Researcher: The target is an mRNA interferase from Helicobacter: MIAKKYTPDLGDVVSLDFIPSEETNTSEANPQEAKDIKPKQRLAVVLSPITYNKASGLCVCVPITSQIRDYPFEVPITLKTKMMILADQIKSVDFAQRNATPITKIHISKIYQIKKLLASLLGLQFALN

The starting design is a 63-residue minibinder: MVEDLSRRELEQAGYLWVLEVANRDEARRFARELGPKARRFRRALRRDPRFRRAAKEAFLEAN

The two are predicted to dock like this:
């Protein structure tokens, strides 16, 4: 069976392969074991719409963490457990290279909350009068 | 402190907290607009995790 191609869309929670830039410590005396290490998975919320993502091969996203740090750019979300979206850690990723896999879709109110924090961060006008 | 503030004041405190991390110049401008209550908000934000949570929640839920 041919695997269906997935293109991320705005509001999707995806699993992404982690690029091991910080934690690739498997350079032991046995290079063969280094080849067998699977990439760790990370959760993220997609912020870019499917039309952009399909055309570019990229998606703009923010990560989800289980670590609660009492930080103003955290947006709470409940998946299996209570977690936090880190709205200020925005990234653009090649979703095919990262093997993006759909997990769920968040409520639109969470997208609005992420956008409010980003607007504040980027100095965009937000009507709070 | 939380019990003494209106919903709008909690929203303002939450926005102030966001701006203080995101953009110091805008935080100063907004604090000036708030007047004397900016100092009360800053003190509560610094000292009280329950206030920080309530203020951020109010800000995030405002339309």
């Amino acid at each position: 069976m041919i695997a269906k191609k997935y293109t991320p869309d705005l509001g999707d929670v995806v699993s992404l392969d982690f690029i091991p830039s910080e934690e690739t410590n498997t350079s032991e005396a046995n290079p063969q074991e280094a080849k067998d290490i699977k990439p760790k998975q990370r959760l993220a919320v997609v912020l870019s719409p499917i039309t952009y993502n399909k055309a570019s091969g990229l998606c703009v996203c923010v990560p989800i963490t289980s670590q609660i740090r009492d930080y103003p750019f955290e947006v709470p979300i409940t998946l299996k457990t209570k977690m936090m979206i880190l709205a200020d850690q925005i990234k653009s990723v090649d979703f095919a290279q990262r093997n993006a896999t759909p997990i769920t879709k968040i409520h639109i109110s969470k997208i609005y909350q992420i956008k409010k924090l980003l607007a504040s961060l980027l100095g965009l006008q937000f009507a709070l009068n | 402190m939380v019990e003494d503030l209106s919903r709008r004041e909690l929203e303002q405190a939450g926005y102030l907290w966001v701006l203080e991390v995101a953009n110091r110049d805008e935080a100063r401008r907004f604090a000036r607009e708030l007047g004397p209550k900016a100092r009360r908000f800053r003190r509560a934000l610094r000292r009280d995790p329950r206030f920080r949570r309530a203020a951020k929640e109010a800000f995030l839920e405002a339309n």

Where do they meet?

Modeller: The structures here are computed, and every statement about binding is a prediction from a modelled interface, not a measurement. The binder uses its first and fourth helices to cover the target's D70 to F73 loop and a helix carrying Q113, K116, L117 and L121. From the binder's first helix, W17, V18, V21 and A22 meet mostly nonpolar surface. From its fourth, R52 and K56 reach the target loop, while F59 and L60 lie against the target helix.

Researcher: Call the best design so far the parent. What does V21F do to it?

Modeller: Predicted affinity falls. Valine rests against target P72 and F73, whereas phenylalanine meets Y71 and P72, and the binder shifts. The ring is probably too large for the space that valine fills.

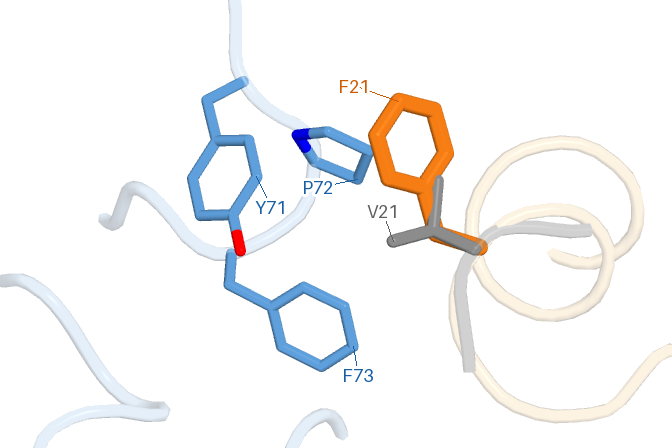
V21F beside target Y71, P72 and F73, with the old side chain gray, the new one orange and target residues blue. In every panel, a dashed line is a polar contact in that particular model; the description keeps to bonds found in a majority of the models.

Researcher: What about K56H+A62S?

Modeller: This candidate outperforms the parent in silico, and both mutations carry forward. K56 hydrogen-bonds to the backbone of target Y71 and E74; histidine bonds to the backbone of P72 instead, while still lying against that proline. In the binder's tail, S62 keeps alanine's backbone hydrogen bond to target K116 and adds one through its hydroxyl. Either change could account for the gain.

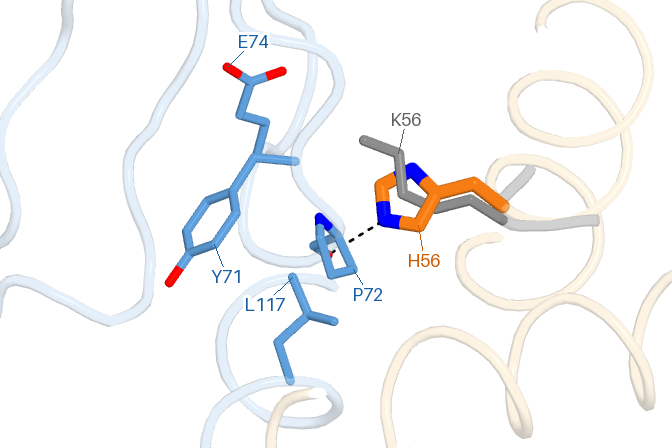
K56H with target Y71, P72, E74 and L117.

Researcher: And W17E, in the first helix?

Modeller: Predicted affinity falls steeply. Tryptophan spreads across target D70, Y71 and P72, but the glutamate candidate cannot be placed reliably. Losing that broad ring and bringing a negative charge near D70 are both plausible causes.

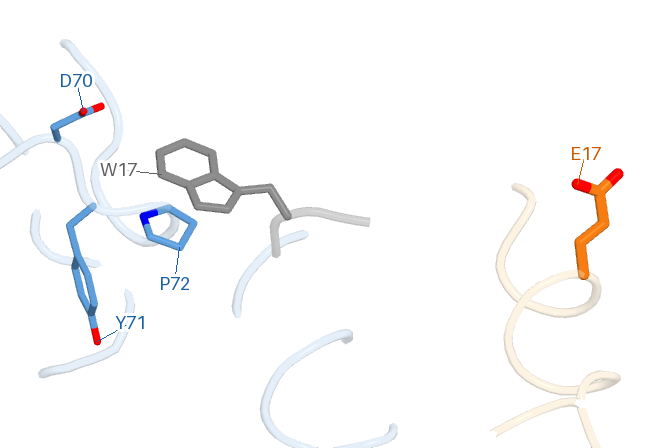
W17E laid onto the parent's pose, with target D70, Y71 and P72.

Researcher: How does A22S+R52Y fare?

Modeller: It is computed to be strongly unfavorable, with no dependable binding mode. Serine puts a hydroxyl where alanine meets the hydrophobic target residues F73 and L121. Tyrosine removes the positive charge that R52 uses for a salt bridge to target D70. Their effects cannot be separated here.

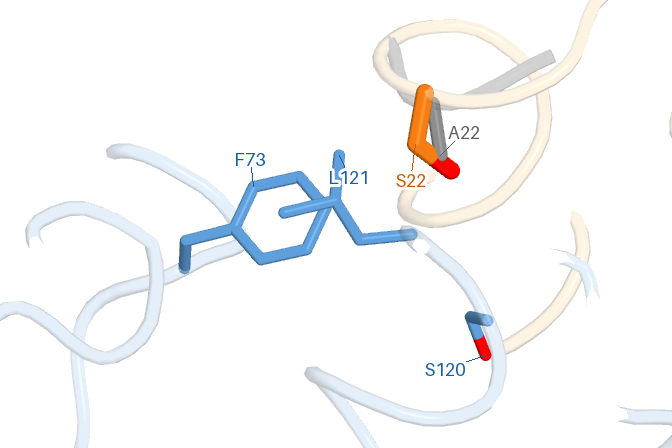
A22S with target F73, S120 and L121.

Researcher: What happens with R52E+L60V?

Modeller: It underperforms badly in silico, and its placement is uncertain. Glutamate reverses the charge facing target D70. Valine is shorter and less suited to a helix than leucine, so it may also give up L60's contact with target Q113 and L117.

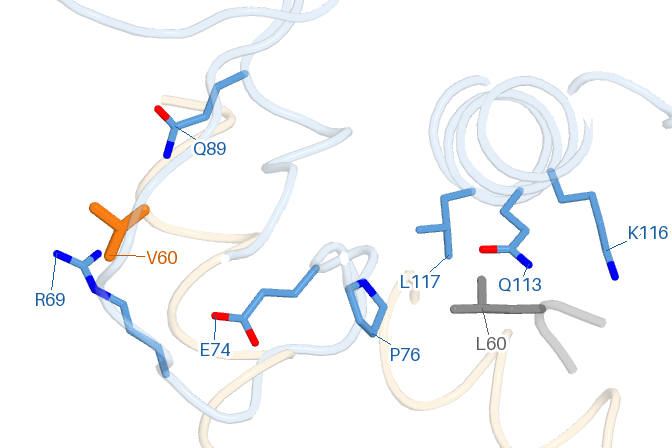
L60V overlaid on the parent's pose, with target residues including Q113, K116 and L117.

Researcher: And E57Q, in the fourth helix?

Modeller: Predicted affinity is essentially unchanged, so the parent stays. E57 has no lasting contact with the target, and glutamine only grazes target P76. The charge here seems to matter little.

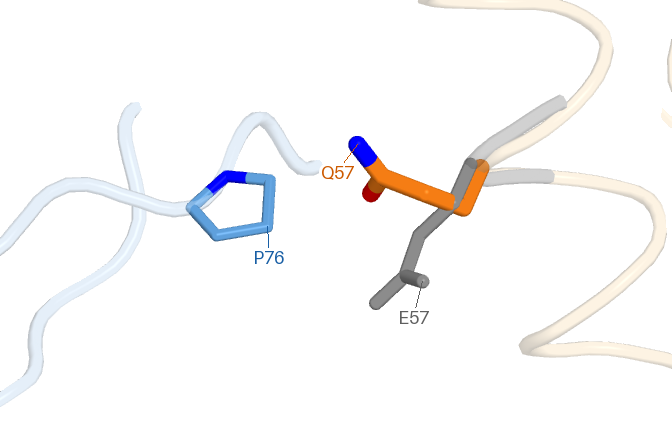
E57Q near target P76.

Researcher: What comes of W17F+A22T?

Modeller: A large fall in predicted affinity, with no trustworthy pose. Phenylalanine offers less surface than tryptophan to target D70, Y71 and P72, while threonine adds a polar branch beside target F73 and L121. Reduced coverage and crowding could both contribute.

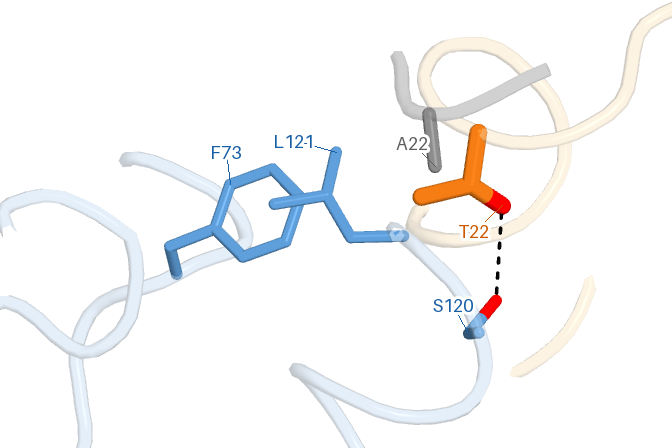
A22T with target F73, S120 and L121.

Researcher: How about F59M+L60K?

Modeller: The pair is computed to be highly unfavorable. In the parent, F59 leans on target K116 and hydrogen-bonds to it through the backbone, while L60 meets Q113 and L117. The candidate has no settled placement. Methionine trades a rigid ring for a flexible chain, and lysine probably suits neither the hydrophobic L117 nor the positive K116.

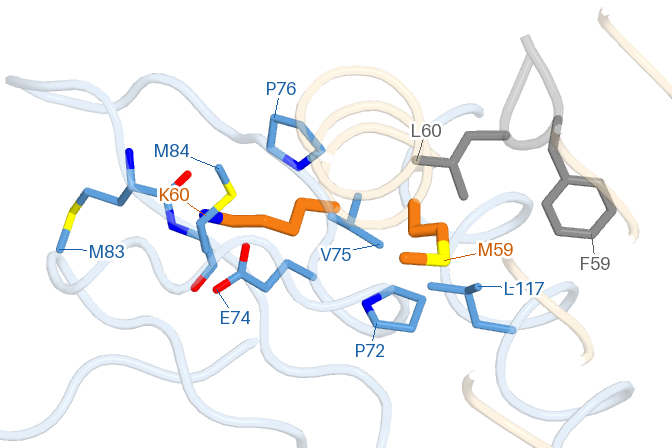
F59M+L60K laid onto the parent's pose, with target residues including P72, E74, P76 and L117.

Researcher: And F59I+E61P?

Modeller: Predicted affinity drops sharply, and the binding mode becomes uncertain. Isoleucine removes the ring beside target K116. E61 only brushes target Q113 and K116, but proline lacks a backbone amide hydrogen and may distort the end of the fourth helix. Neither mutation can be blamed alone.

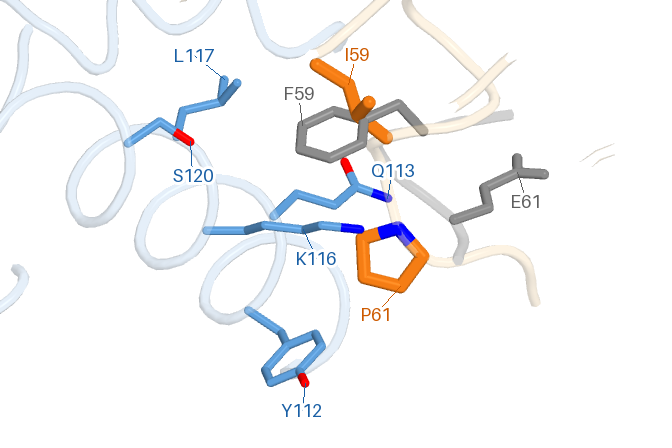
F59I+E61P with target Y112, Q113, K116, L117 and S120.

Researcher: What does V18A+S62E do?

Modeller: It underperforms the parent by a wide margin in silico. V18 sits against target F73 and L117, whereas the smaller alanine only skims P72, F73 and S120. Glutamate loses serine's hydrogen bonds to target K116 and just reaches Y112. Binder H56 gains a hydrogen bond to the backbone of target E74, and F59 gains contact with target L117, but these apparently do not compensate.

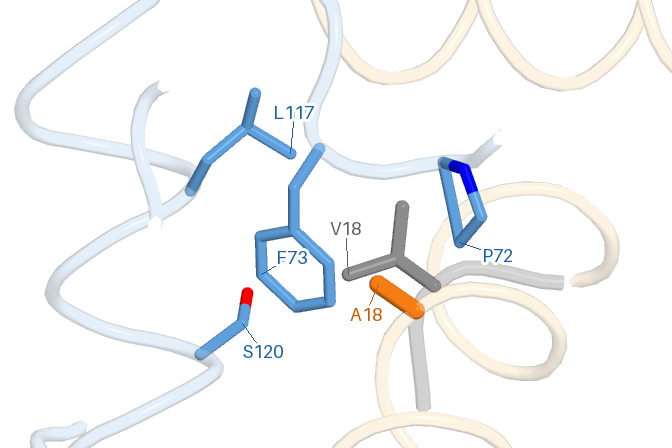
V18A with target P72, F73, L117 and S120.

Researcher: What is the prediction for R52E+E61R?

Modeller: It is computed to be unfavorable. The salt bridge to target D70 gives way to two negative charges close together, the likely cost. R61 makes only glancing contact with target Q113. The loss is milder than with R52E+L60V, which hints that shortening L60 does harm of its own.

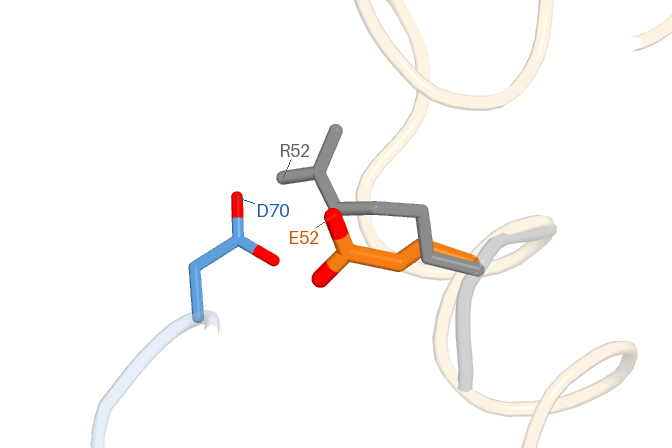
R52E beside target D70.

Researcher: And E61Q+N63T, near the binder's end?

Modeller: The candidate is about level with the parent in silico and is not kept. Q61 brushes target Q113 much as glutamate does. N63 has no stable partner, and threonine merely grazes target Y112. Both swaps leave polar groups at the rim.

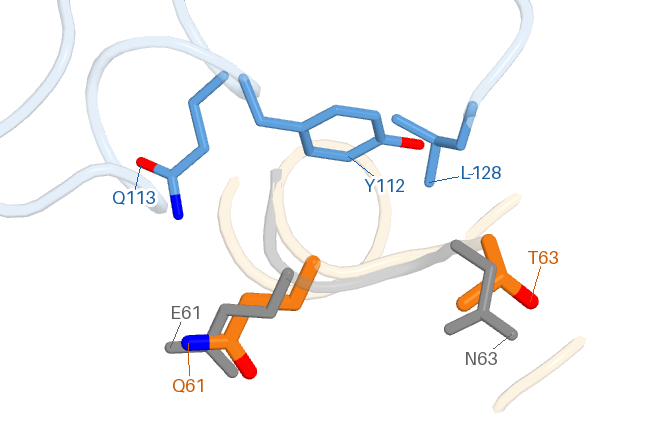
E61Q+N63T with target Y112, Q113 and L128.

Researcher: What about A22L alone?

Modeller: Predicted affinity falls a long way, and no reliable pose emerges. Target F73 and L121 are hydrophobic, so leucine suits them chemically. The likelier problem is that it needs more room than alanine's place provides.

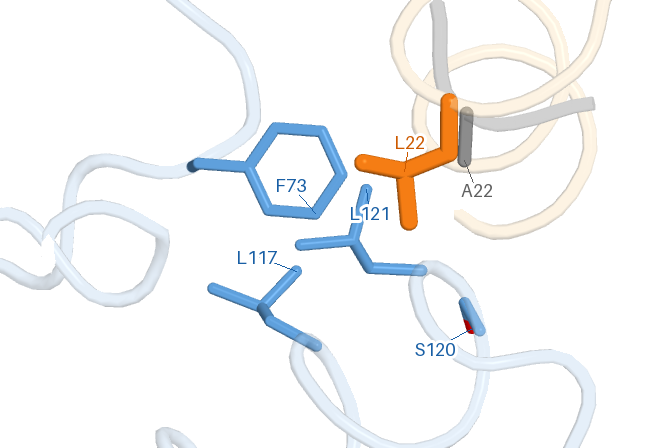
A22L overlaid on the parent's pose, with target F73, L117, S120 and L121.

Researcher: And A22G?

Modeller: Predicted affinity rises, and this becomes the parent. Glycine has less contact with target F73 and L121 than alanine does, but its neighbours gain: binder L19 now rests on target S120, and binder N23 hydrogen-bonds to the backbone of L121. Removing the methyl group may let the end of the first helix settle closer. That fits the losses with leucine, serine and threonine, although the latter two come with other mutations.

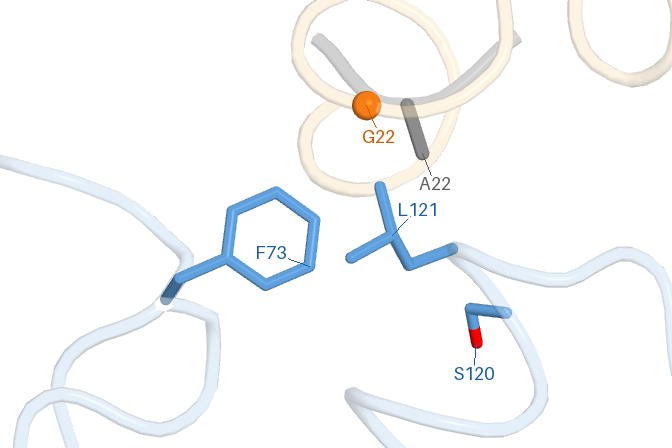
A22G with target F73, S120 and L121.

Researcher: How does W17F+N63Q compare?

Modeller: It underperforms in silico. Phenylalanine keeps target P72 but loses tryptophan's reach to D70 and Y71. In this parent, N63 makes a backbone hydrogen bond to target Y112, which Q63 only brushes. Either loss could matter, and a new salt bridge from binder R53 to D70 does not rescue the candidate.

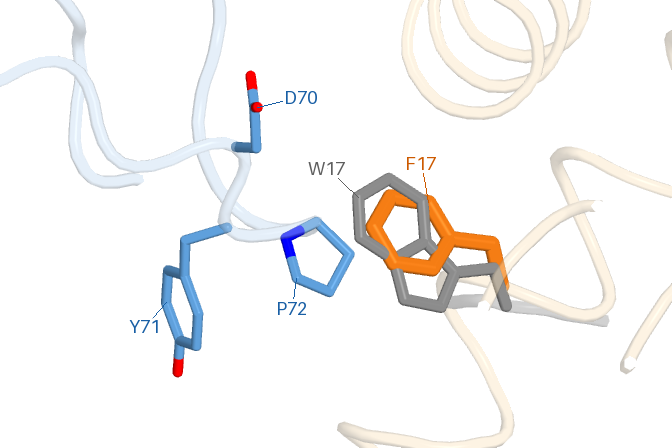
W17F with target D70, Y71 and P72.

Researcher: What about P49K+A54V, in the fourth helix?

Modeller: The pair is computed to be favorable, and both mutations join the parent. The contacts explain little: neither original residue steadily touches the target, nor does V54, and K49 only just reaches target D70. Extra positive charge near that aspartate, or a change in the helix on losing proline, might help.

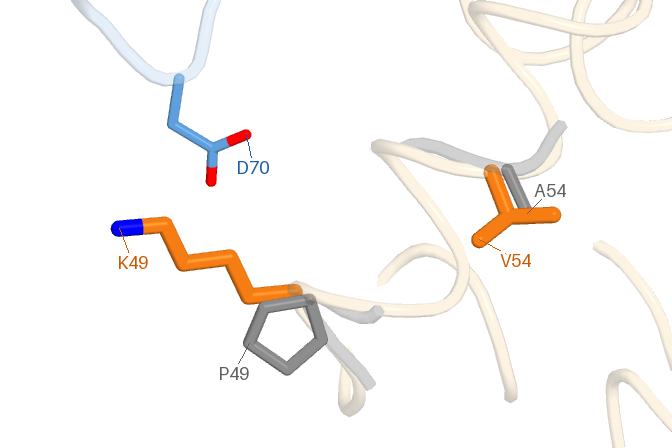
P49K+A54V with target D70.

Researcher: And N23D+L60Q?

Modeller: Predicted affinity falls heavily, and the binder cannot be placed with confidence. Aspartate lacks the amide that lets N23 donate a hydrogen bond to the backbone of target L121. Glutamine puts a polar group where leucine meets target Q113 and L117. Either could be responsible.

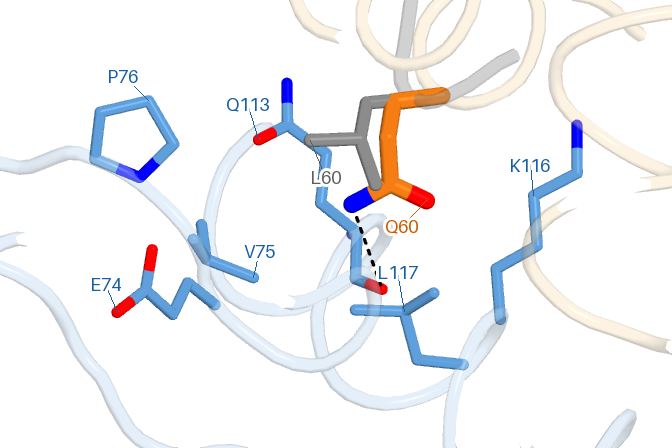
L60Q with target residues including V75, P76, Q113 and L117.

Researcher: What does R52Q do alone?

Modeller: It is computed to be unfavorable. Arginine both lies against target D70 and pairs with its charge, while the shorter, neutral glutamine scarcely reaches it. Binder K49 takes up a salt bridge to D70, but apparently is not a full substitute.

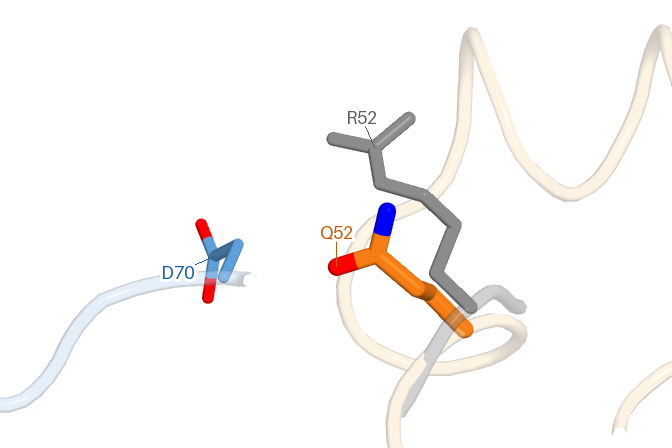
R52Q beside target D70.

Researcher: And N23Y+K49Y?

Modeller: It underperforms severely in silico, with no dependable pose. One tyrosine replaces the small amide bonded to the backbone of target L121, where a ring may not fit. The other removes a positive charge near target D70. Their shares of the loss are unknown.

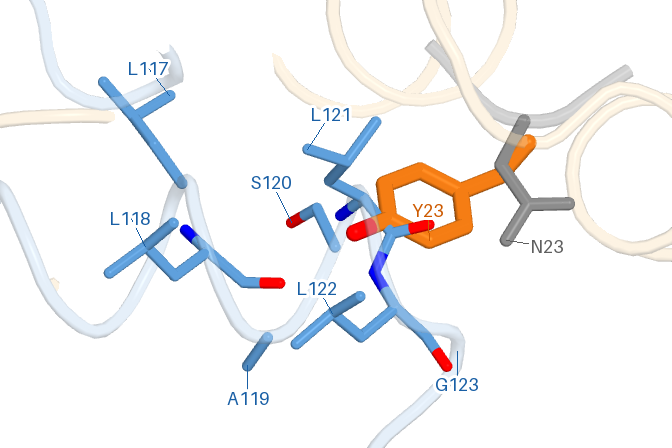
N23Y laid onto the parent's pose, with target L117 through G123.

Researcher: Which design is best overall?

Modeller: The one carrying A22G+P49K+A54V+K56H+A62S. It far outperforms the starting design in silico, and its interface is predicted with confidence.

Its sequence is: MVEDLSRRELEQAGYLWVLEVGNRDEARRFARELGPKARRFRRALRRDKRFRRVAHEAFLESN

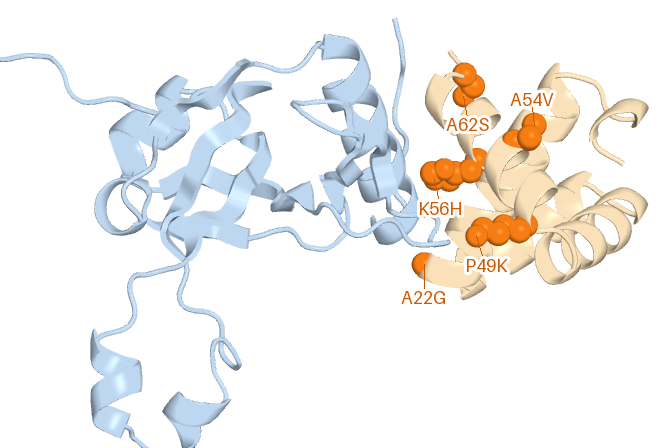
The whole final complex, with the target pale blue, the binder pale orange and side chains that differ from the start as orange spheres.

Researcher: So what does this target want from a binder?

Modeller: In the binder's first helix, the predictions favor a broad aromatic, W17, across target D70 to P72, and compact hydrophobics, V18 and V21, around target F73. They favor glycine at binder position 22, with L19 against target S120 and N23 donating a hydrogen bond to the backbone of target L121.

In the fourth helix and tail, they favor a long, positive R52 facing target D70, an aromatic F59 against target K116 and a hydrophobic L60 against target Q113 and L117. H56 and S62, which hydrogen-bond to target P72 and K116 respectively, are favored as a pair, as are K49 and V54. The evidence for binder positions 18, 23, 59 and 60 also comes from paired mutations, so it is less certain. Positions 57, 61 and 63 tolerate some mild polar swaps.

The predictions argue against bulk at binder positions 21 and 22, acidic residues facing target D70, and probably shorter or polar residues at position 60 or proline late in the fourth helix.